# Editing an antibody Fv against a phage protein from Eubacteriales

The target is a phage protein from Eubacteriales: MADNCIVCGKSLSISQYSGDGKYKSCPSCSQNNGKEHVYYEYPEHFGTTQKRASAKRPEGPQSHCESCRFDRGTYPKETLCREINK

The starting Fv, with its heavy (H:) and light (L:) chains each numbered sequentially: VH: QVQLVQSGAEVKKPGSSVKVSCKASGGSLNRRGIGWVRQAPGQGLEWVGSVIAIFGQTNYARKFQGRVTITADKSSNIAYMELTSLRFEDTAVYYCARGTIWSSDSSGVFVVGHFYVWGQGTTVTVSS VL: QSALTQPPSASGSPGQSVTISCTGTYNDDEDLDFVSWYQQHAGKVPKLMIFEVDKRASGVPDRFSGSKSGNTASLTVSGLQAEDEADYYCSSGNEDTGLVVFGGGTKLTVL

Backbone model:
Amino acid sequence: MADNCIVCGKSLSISQYSGDGKYKSCPSCSQNNGKEHVYYEYPEHFGTTQKRASAKRPEGPQSHCESCRFDRGTYPKETLCREINK
Amino acid sequence: QVQLVQSGAEVKKPGSSVKVSCKASGGSLNRRGIGWVRQAPGQGLEWVGSVIAIFGQTNYARKFQGRVTITADKSSNIAYMELTSLRFEDTAVYYCARGTIWSSDSSGVFVVGHFYVWGQGTTVTVSS
Amino acid sequence: QSALTQPPSASGSPGQSVTISCTGTYNDDEDLDFVSWYQQHAGKVPKLMIFEVDKRASGVPDRFSGSKSGNTASLTVSGLQAEDEADYYCSSGNEDTGLVVFGGGTKLTVL
């Protein structure tokens, strides 16, 4: 069963960008929230890889935040989808 | 400092089953996964499978498909691996390991890896 | 599923550099873009040294480094010390299947 964000209606498992491009949602943090997408400042909290490079985003942004991908779990201040889409 | 503590050693007969537990302390299973890796005497590391509690997903190595069940209980922070129809070649040390999660945006499939905390290991001996 | 090939052994003298390779069968850069390296001393549990190609795990000294070129990932140990004698394993995962594999391991001997 896919869990969808109660604010924007899109899957919690799929990363989203804010309209201004300054925030990106983390699938692990959004699914852990369970109700709405959890965003962090982008690119500050995500990192890149050539594996994910595309024409639209040639820098290759990672889908999950660094706090979820690294062995250190210190999380920055969350920004919820309701704050992003107000 | 997360620690993983596994259940004790097991001696089993061929054809039987074993269930190994792995309790996480000092951190929750949220936003992390548990992998199971075994090592037969004198051999290398072999991935058995993984579980991601928040996504309700498990992945099993193809050679164990049909014989292994991996589960996790977020409330108790315990993961389990059950291996059935045991054979002599299943004799090994079985490790649980805490890893991080990644995915692409297109597959809907999550990977657990980068195992940065390991349990002490559980020796399973299959002997007649 | 893809296999990861490592040389079965490697050696060096104290103070030298040693590089251990990890080669995928082909294709899938995803496998090597998430490669990790583990150190295992005899009778001990494995320890994560490197993840995501070139990132050091917490507490790992900077003489351990990782890199990738094409279908081969590499672990380099510079300034080799006696305590670096151990087995080393690479590992990666496939984003399409969720499957993980380990390399066969490399026994590093410090001469």

Every structure and every effect on binding described here is predicted by computation, not measured.

1. The first round makes H:I101P + H:S103N + H:D105S in CDR-H3 of the starting design, our template. On the target, whose residues carry no prefix, H:Ile101 grazes Ser28, His64, Cys68 and Arg69. H:Ser103 hydrogen-bonds to His64 and, through its backbone, to Arg52, while H:Asp105 bonds to Ser63. The combination is predicted to be very harmful and is dropped. No reliable binding pose emerges. Proline may distort the loop, but no single edit can be blamed.

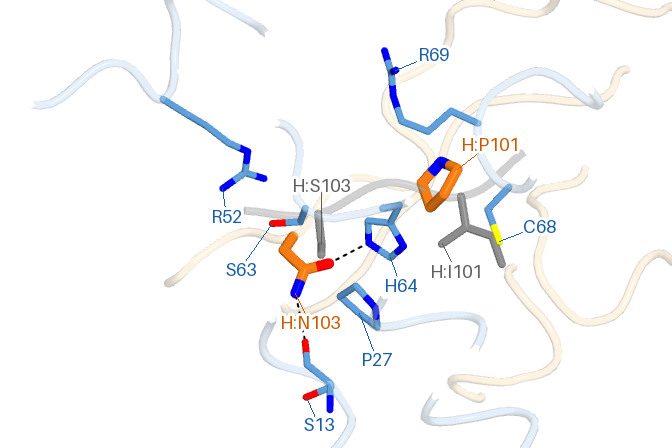
H:S103N and H:I101P near Arg52, His64 and Arg69, with old side chains gray, new ones orange and target residues blue. Here and below, any dashes link polar atoms that lie close in one sampled model; the text counts only contacts that most of the models share.

2. Next comes H:Y116I + L:A57D + L:S58Q. H:Tyr116, in CDR-H3, rests against Asp71; in CDR-L2, L:Ala57 brushes Asp71 and L:Ser58 hydrogen-bonds to Asp71 and Arg72. The computed effect is neutral, so the template stays. H:Ile116 still meets Asp71, but both light-chain positions let go. New salt bridges to Asp71 from H:Arg32 and H:Arg98 may compensate.

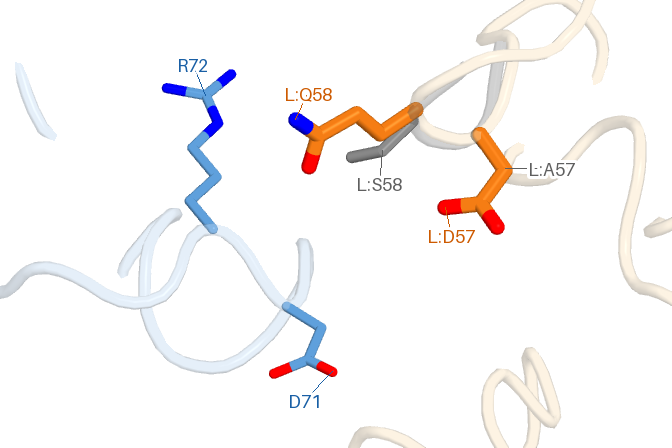
L:S58Q and L:A57D, shown with the target's Asp71 and Arg72.

3. H:R32H changes a CDR-H1 arginine that lies against Cys68 and hydrogen-bonds to Tyr75 and the backbone of Ser67, Cys68 and Phe70. This is expected to hurt badly, and arginine stays. The antibody can no longer be placed with any certainty, probably because histidine lacks the reach and the spread of hydrogen-bond donors that arginine offers.

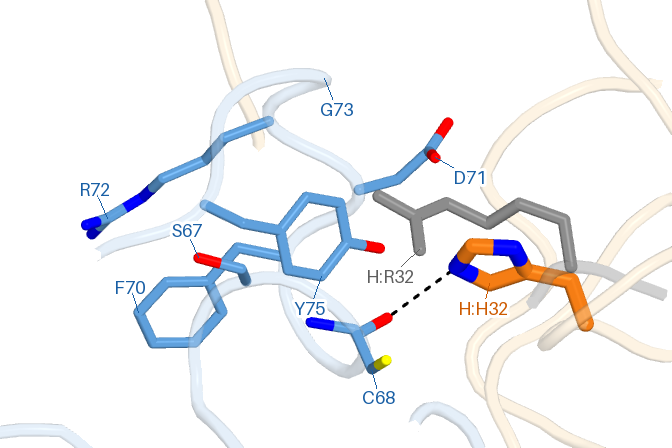
H:R32H among the target's Ser67, Cys68, Phe70 and Tyr75.

4. L:E30W puts tryptophan in place of a CDR-L1 glutamate that has no lasting contact with the target. The edit is predicted to be harmless, but brings no gain and is not kept. Tryptophan finds no steady partner either, suggesting that this position lies outside the interface.

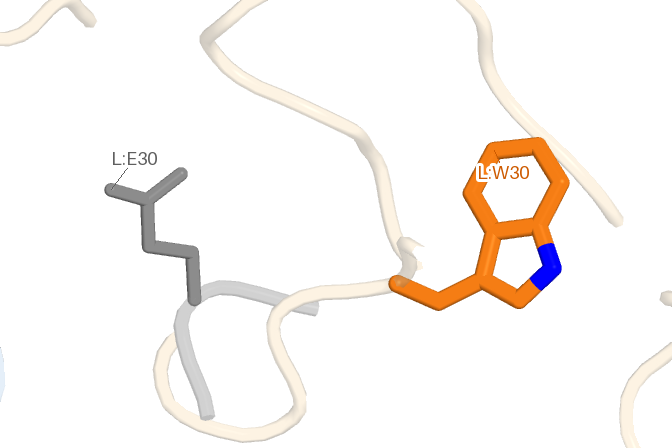
L:E30W, with the old binder laid onto the new pose and no target residue close enough to draw.

5. This round combines H:T100S + H:W102Y + L:D33Y. In CDR-H3, H:Thr100 sits against Cys68, Arg69 and Phe70 and bonds to the Arg69 backbone, while H:Trp102 skims Arg52 and His64. L:Asp33, in CDR-L1, touches Lys51. The set is computed to be favorable and becomes the template. H:Ser100 hydrogen-bonds to the backbone of both Cys68 and Arg69, H:Tyr102 leans on Arg69, and L:Tyr33 covers Gln50 and Lys51. Elsewhere, H:Phe55 and H:Ile101 settle against His64. A smaller residue at H:100 may let the loop sit closer while the tyrosines line long polar side chains, but the credit cannot be divided.

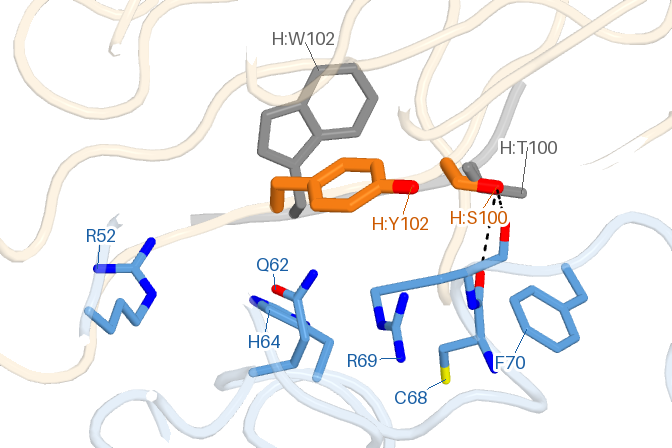
H:T100S and H:W102Y beside the target's His64, Cys68, Arg69 and Phe70.

6. H:S100Y replaces the serine that now bonds to the backbone of Cys68 and Arg69. It is computed to be strongly unfavorable, and the template keeps serine. The prediction yields no trustworthy complex. Since threonine and serine both fit, the likely problem is a large ring in a tight space against the target's backbone.

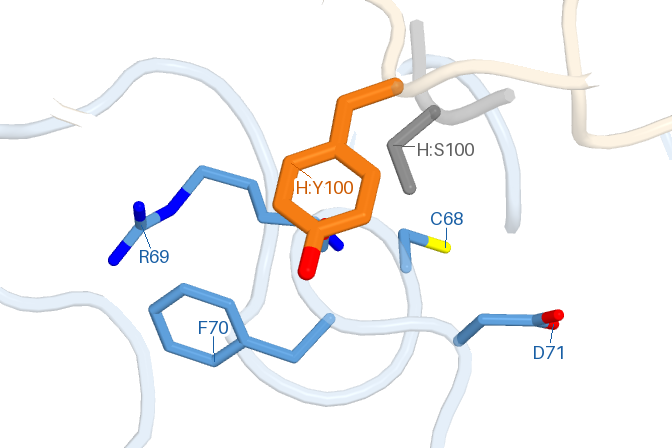
H:S100Y with the target's Cys68, Arg69, Phe70 and Asp71.

7. The light chain takes L:Y33E + L:A57N + L:E95Y. L:Tyr33 lies on Gln50 and Lys51, L:Ala57 has no stable partner, and L:Glu95, in CDR-L3, forms salt bridges with Lys51 and Arg52. Together the edits are expected to hurt, and they are set aside. L:Glu33 turns to Ser54 and Arg57, L:Tyr95 meets Arg57 and Pro61, and L:Asn57 stays free. Losing the acid beside Lys51 and Arg52 is a plausible cost, though it is not isolated here.

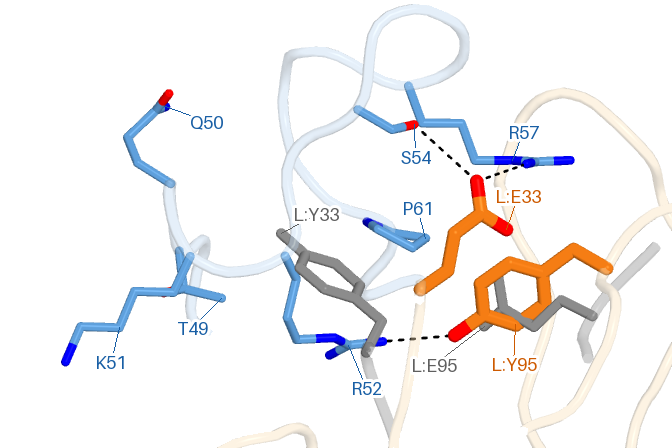
L:Y33E and L:E95Y around the target's Lys51, Arg52, Arg57 and Pro61.

8. H:Y116R exchanges the tyrosine resting on Asp71 for arginine. Predicted to be helpful, it enters the template. H:Arg116 contacts both Phe70 and Asp71 and hydrogen-bonds to the Arg69 backbone, a bond that H:His114 gives up. H:Arg32 shifts too, gaining a salt bridge to Asp71 and trading its bond to the Cys68 backbone for one to that of Arg72. A long, positive donor seems to suit this patch of backbone carbonyls beside an acid.

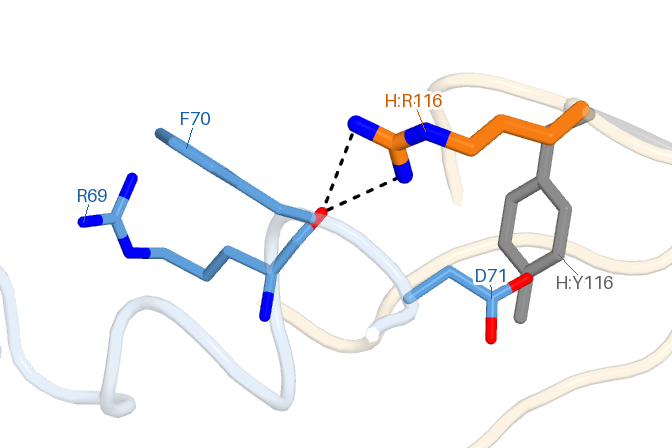
H:Y116R next to the target's Arg69, Phe70 and Asp71.

9. Now consider H:R31I + H:R116Y + L:E95D. H:Arg31, in CDR-H1, stretches across Ser28, Cys29, Asn32, Cys68 and Tyr75. H:Arg116 engages Arg69 through Asp71, and L:Glu95 pairs with Lys51 and Arg52. The trio is predicted to be very harmful, leaving the template unchanged. H:Ile31 reaches only Asn32 and H:Tyr116 only Asp71, whereas L:Asp95 keeps its salt bridges. The contacts thus cast suspicion on the heavy-chain edits.

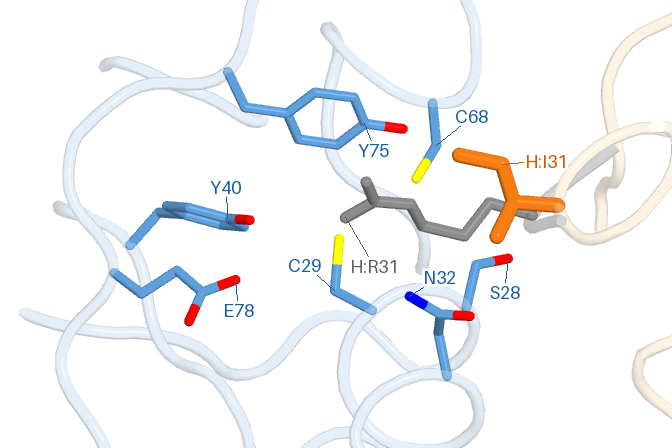
H:R31I amid the target's Ser28, Cys29, Asn32, Cys68 and Tyr75.

10. L:D31E lengthens a CDR-L1 aspartate that has no persistent contact in this template. The computed outcome is essentially unchanged, and the edit is not carried forward. Glutamate only just reaches Lys51, presumably too lightly to matter when the charge is the same.

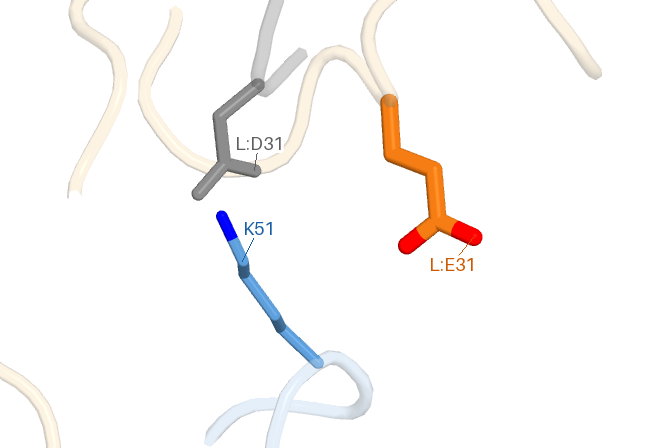
L:D31E near the target's Lys51.

11. H:R32Y replaces an arginine that now forms a salt bridge with Asp71, touches Cys68, and bonds to Tyr75 and the backbone of Ser67 and Arg72. The swap is computed to be unfavorable and is discarded. Tyrosine touches and hydrogen-bonds to Asp71 alone, which apparently cannot make up for the charge and the wider network.

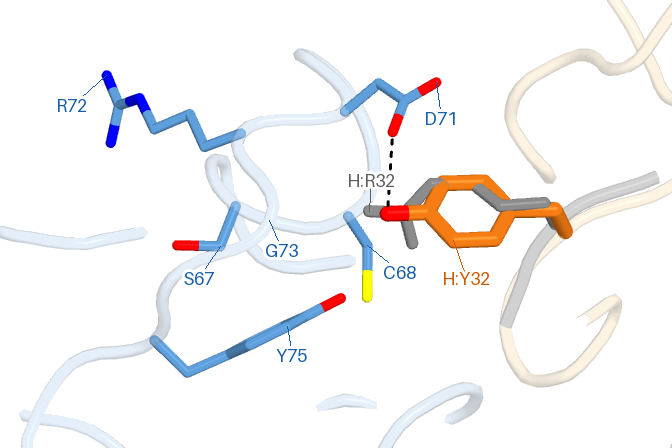
H:R32Y with the target's Ser67, Asp71, Arg72 and Tyr75.

12. H:R32F edits the same arginine, with its salt bridge and hydrogen bonds. Phenylalanine is expected to hurt, so the template stands. The ring simply lies against Asp71, with no polar bond. Histidine, tyrosine and phenylalanine all fall short, suggesting that the site needs arginine's charge and donors more than bulk.

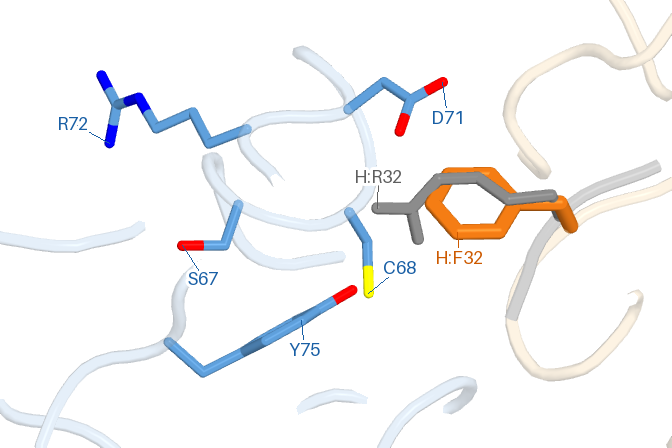
H:R32F with the target's Cys68, Asp71, Arg72 and Tyr75.

13. L:E95D, this time alone, shortens the acid paired with Lys51 and Arg52. It is expected to help and joins the template. Aspartate makes the same salt bridges, so the contacts do not explain the gain; perhaps a shorter side chain loses less freedom on binding. The result also suggests that the damage in round 9 comes from the heavy chain.

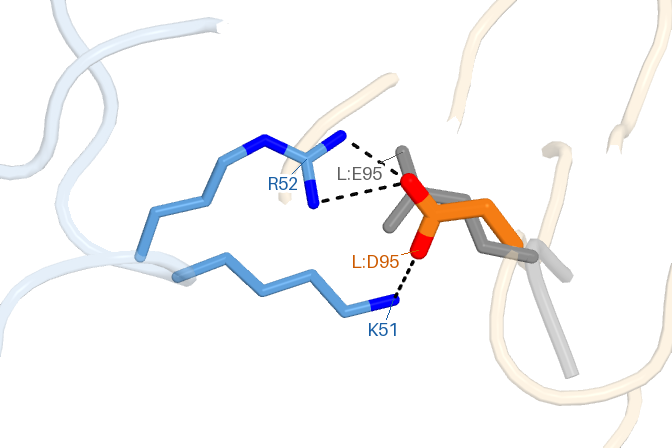
L:E95D beside the target's Lys51 and Arg52.

14. H:F110P puts proline where a CDR-H3 phenylalanine leans on His64. This is predicted to be harmless, without benefit, and the template is retained. Proline makes no lasting target contact, and the bond to the Arg69 backbone passes from H:Arg116 to H:His114. The ring's contact with His64 appears dispensable, at least with proline here.

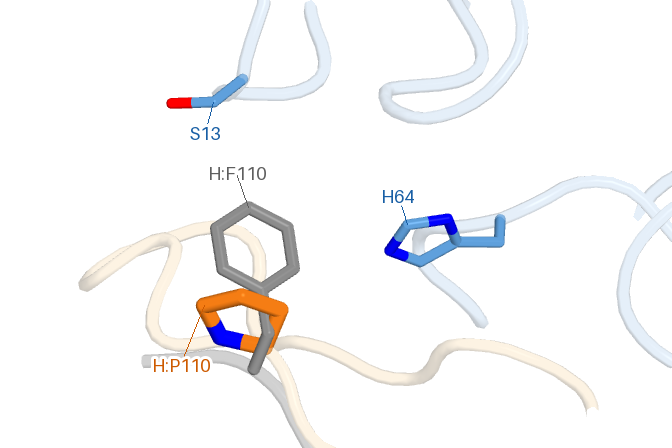
H:F110P near the target's Ser13 and His64.

15. H:R31H alters the arginine spanning Ser28, Cys29, Asn32, Cys68 and Tyr75. The result is computed to be highly unfavorable, and arginine remains. Histidine keeps most of these neighbors and even hydrogen-bonds to Asn32, but it loses Tyr75, as isoleucine does. Reach or positive charge may be what matters, though the contact change looks modest for so large a drop.

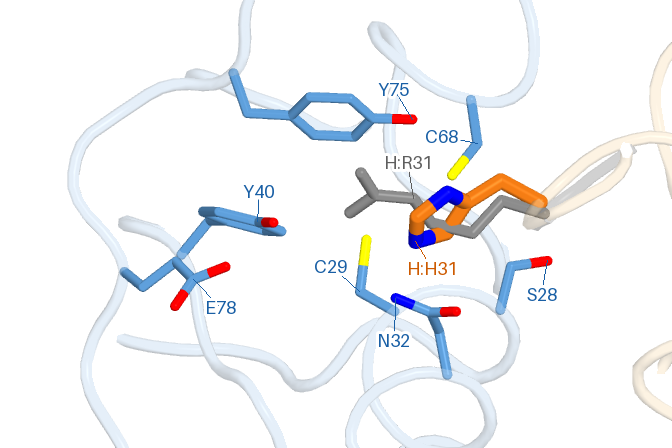
H:R31H among the target's Ser28, Asn32, Cys68 and Tyr75.

16. H:S103G concerns the serine that hydrogen-bonds to His64 and, by its backbone, to Arg52. Glycine is predicted to be harmful and is not adopted. The Arg52 bond survives, but the His64 bond goes. H:Tyr102 also leaves Arg69, and H:Asp105 swaps a salt bridge with Lys24 for contacts with Ile14 and Ser15. The serine probably helps hold the loop in register.

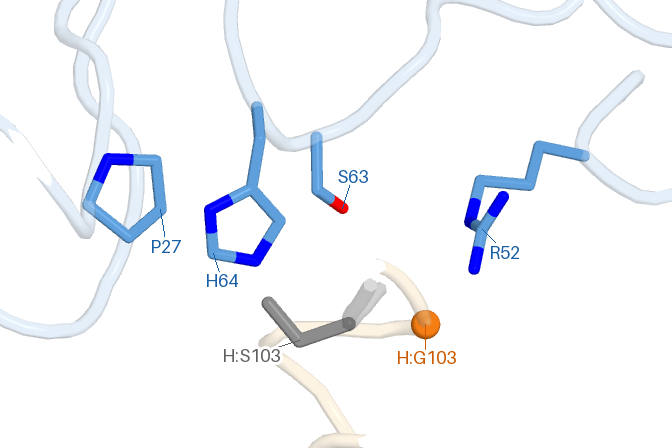
H:S103G with the target's Pro27, Arg52, Ser63 and His64.

17. H:F110V substitutes valine for the phenylalanine on His64. The edit is expected to hurt, and the template holds. Valine has no steady contact, and H:Ile54 loses its backbone bond to Gln31. Because proline gives up His64 without penalty, that loss alone is no explanation; a β-branched residue may suit the loop's shape less well.

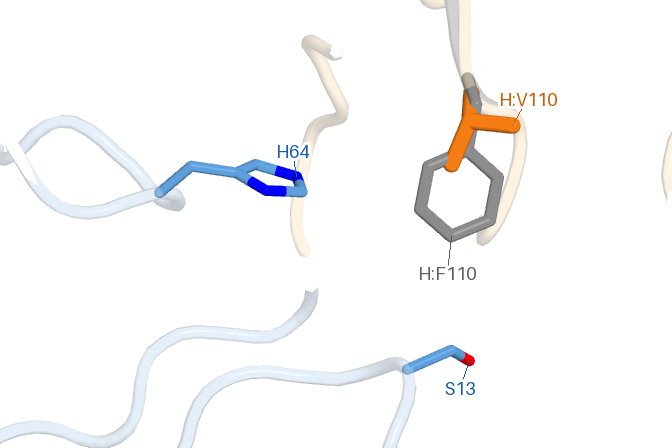
H:F110V near the target's Ser13 and His64.

The best design is the template from round 13, carrying H:T100S + H:W102Y + H:Y116R + L:D33Y + L:E95D. It is computed to be far more favorable than the start, and its interface is predicted with confidence.

Its sequence is: VH: QVQLVQSGAEVKKPGSSVKVSCKASGGSLNRRGIGWVRQAPGQGLEWVGSVIAIFGQTNYARKFQGRVTITADKSSNIAYMELTSLRFEDTAVYYCARGSIYSSDSSGVFVVGHFRVWGQGTTVTVSS VL: QSALTQPPSASGSPGQSVTISCTGTYNDDEDLYFVSWYQQHAGKVPKLMIFEVDKRASGVPDRFSGSKSGNTASLTVSGLQAEDEADYYCSSGNDDTGLVVFGGGTKLTVL

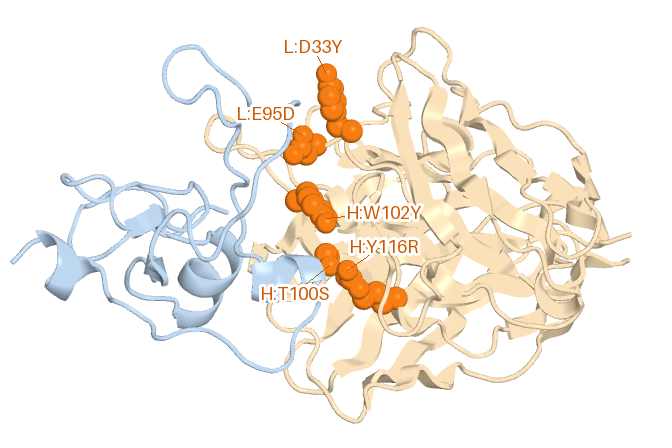
The whole final complex, with the target pale blue, the binder pale orange and side chains that differ from the start as orange spheres.

What does this target want from a binder? The predictions favor a polar grip on the stretch from Cys68 to Arg72. Arginines at H:32, H:98 and H:116 gather around Asp71, with H:Arg32 and H:Arg116 also bonding to the target's backbone. A small hydroxyl residue fits at H:100. H:Tyr102 and L:Glu52 meet Arg69, while L:Phe51 and L:Lys55 rest against Phe70.

Beside that stretch, the predictions favor a full-length arginine at H:31, reaching from Ser28 to Tyr75, and serine at H:103 for His64. Hydrophobic H:Ile54 and H:Phe55 cover Ser28 and Gln31, although no round tests them. The basic pair Lys51 and Arg52 is best met by an acid at L:95, preferably aspartate. Tyrosine at L:33 fits alongside, though its benefit, like that of H:Ser100 and H:Tyr102, is seen only in combination.

The predictions argue against aromatic replacements for the CDR-H1 arginines, bulk at H:100, glycine at H:103 and valine at H:110. They also show little to gain from the edits tried at the fringe, at L:30 and L:31.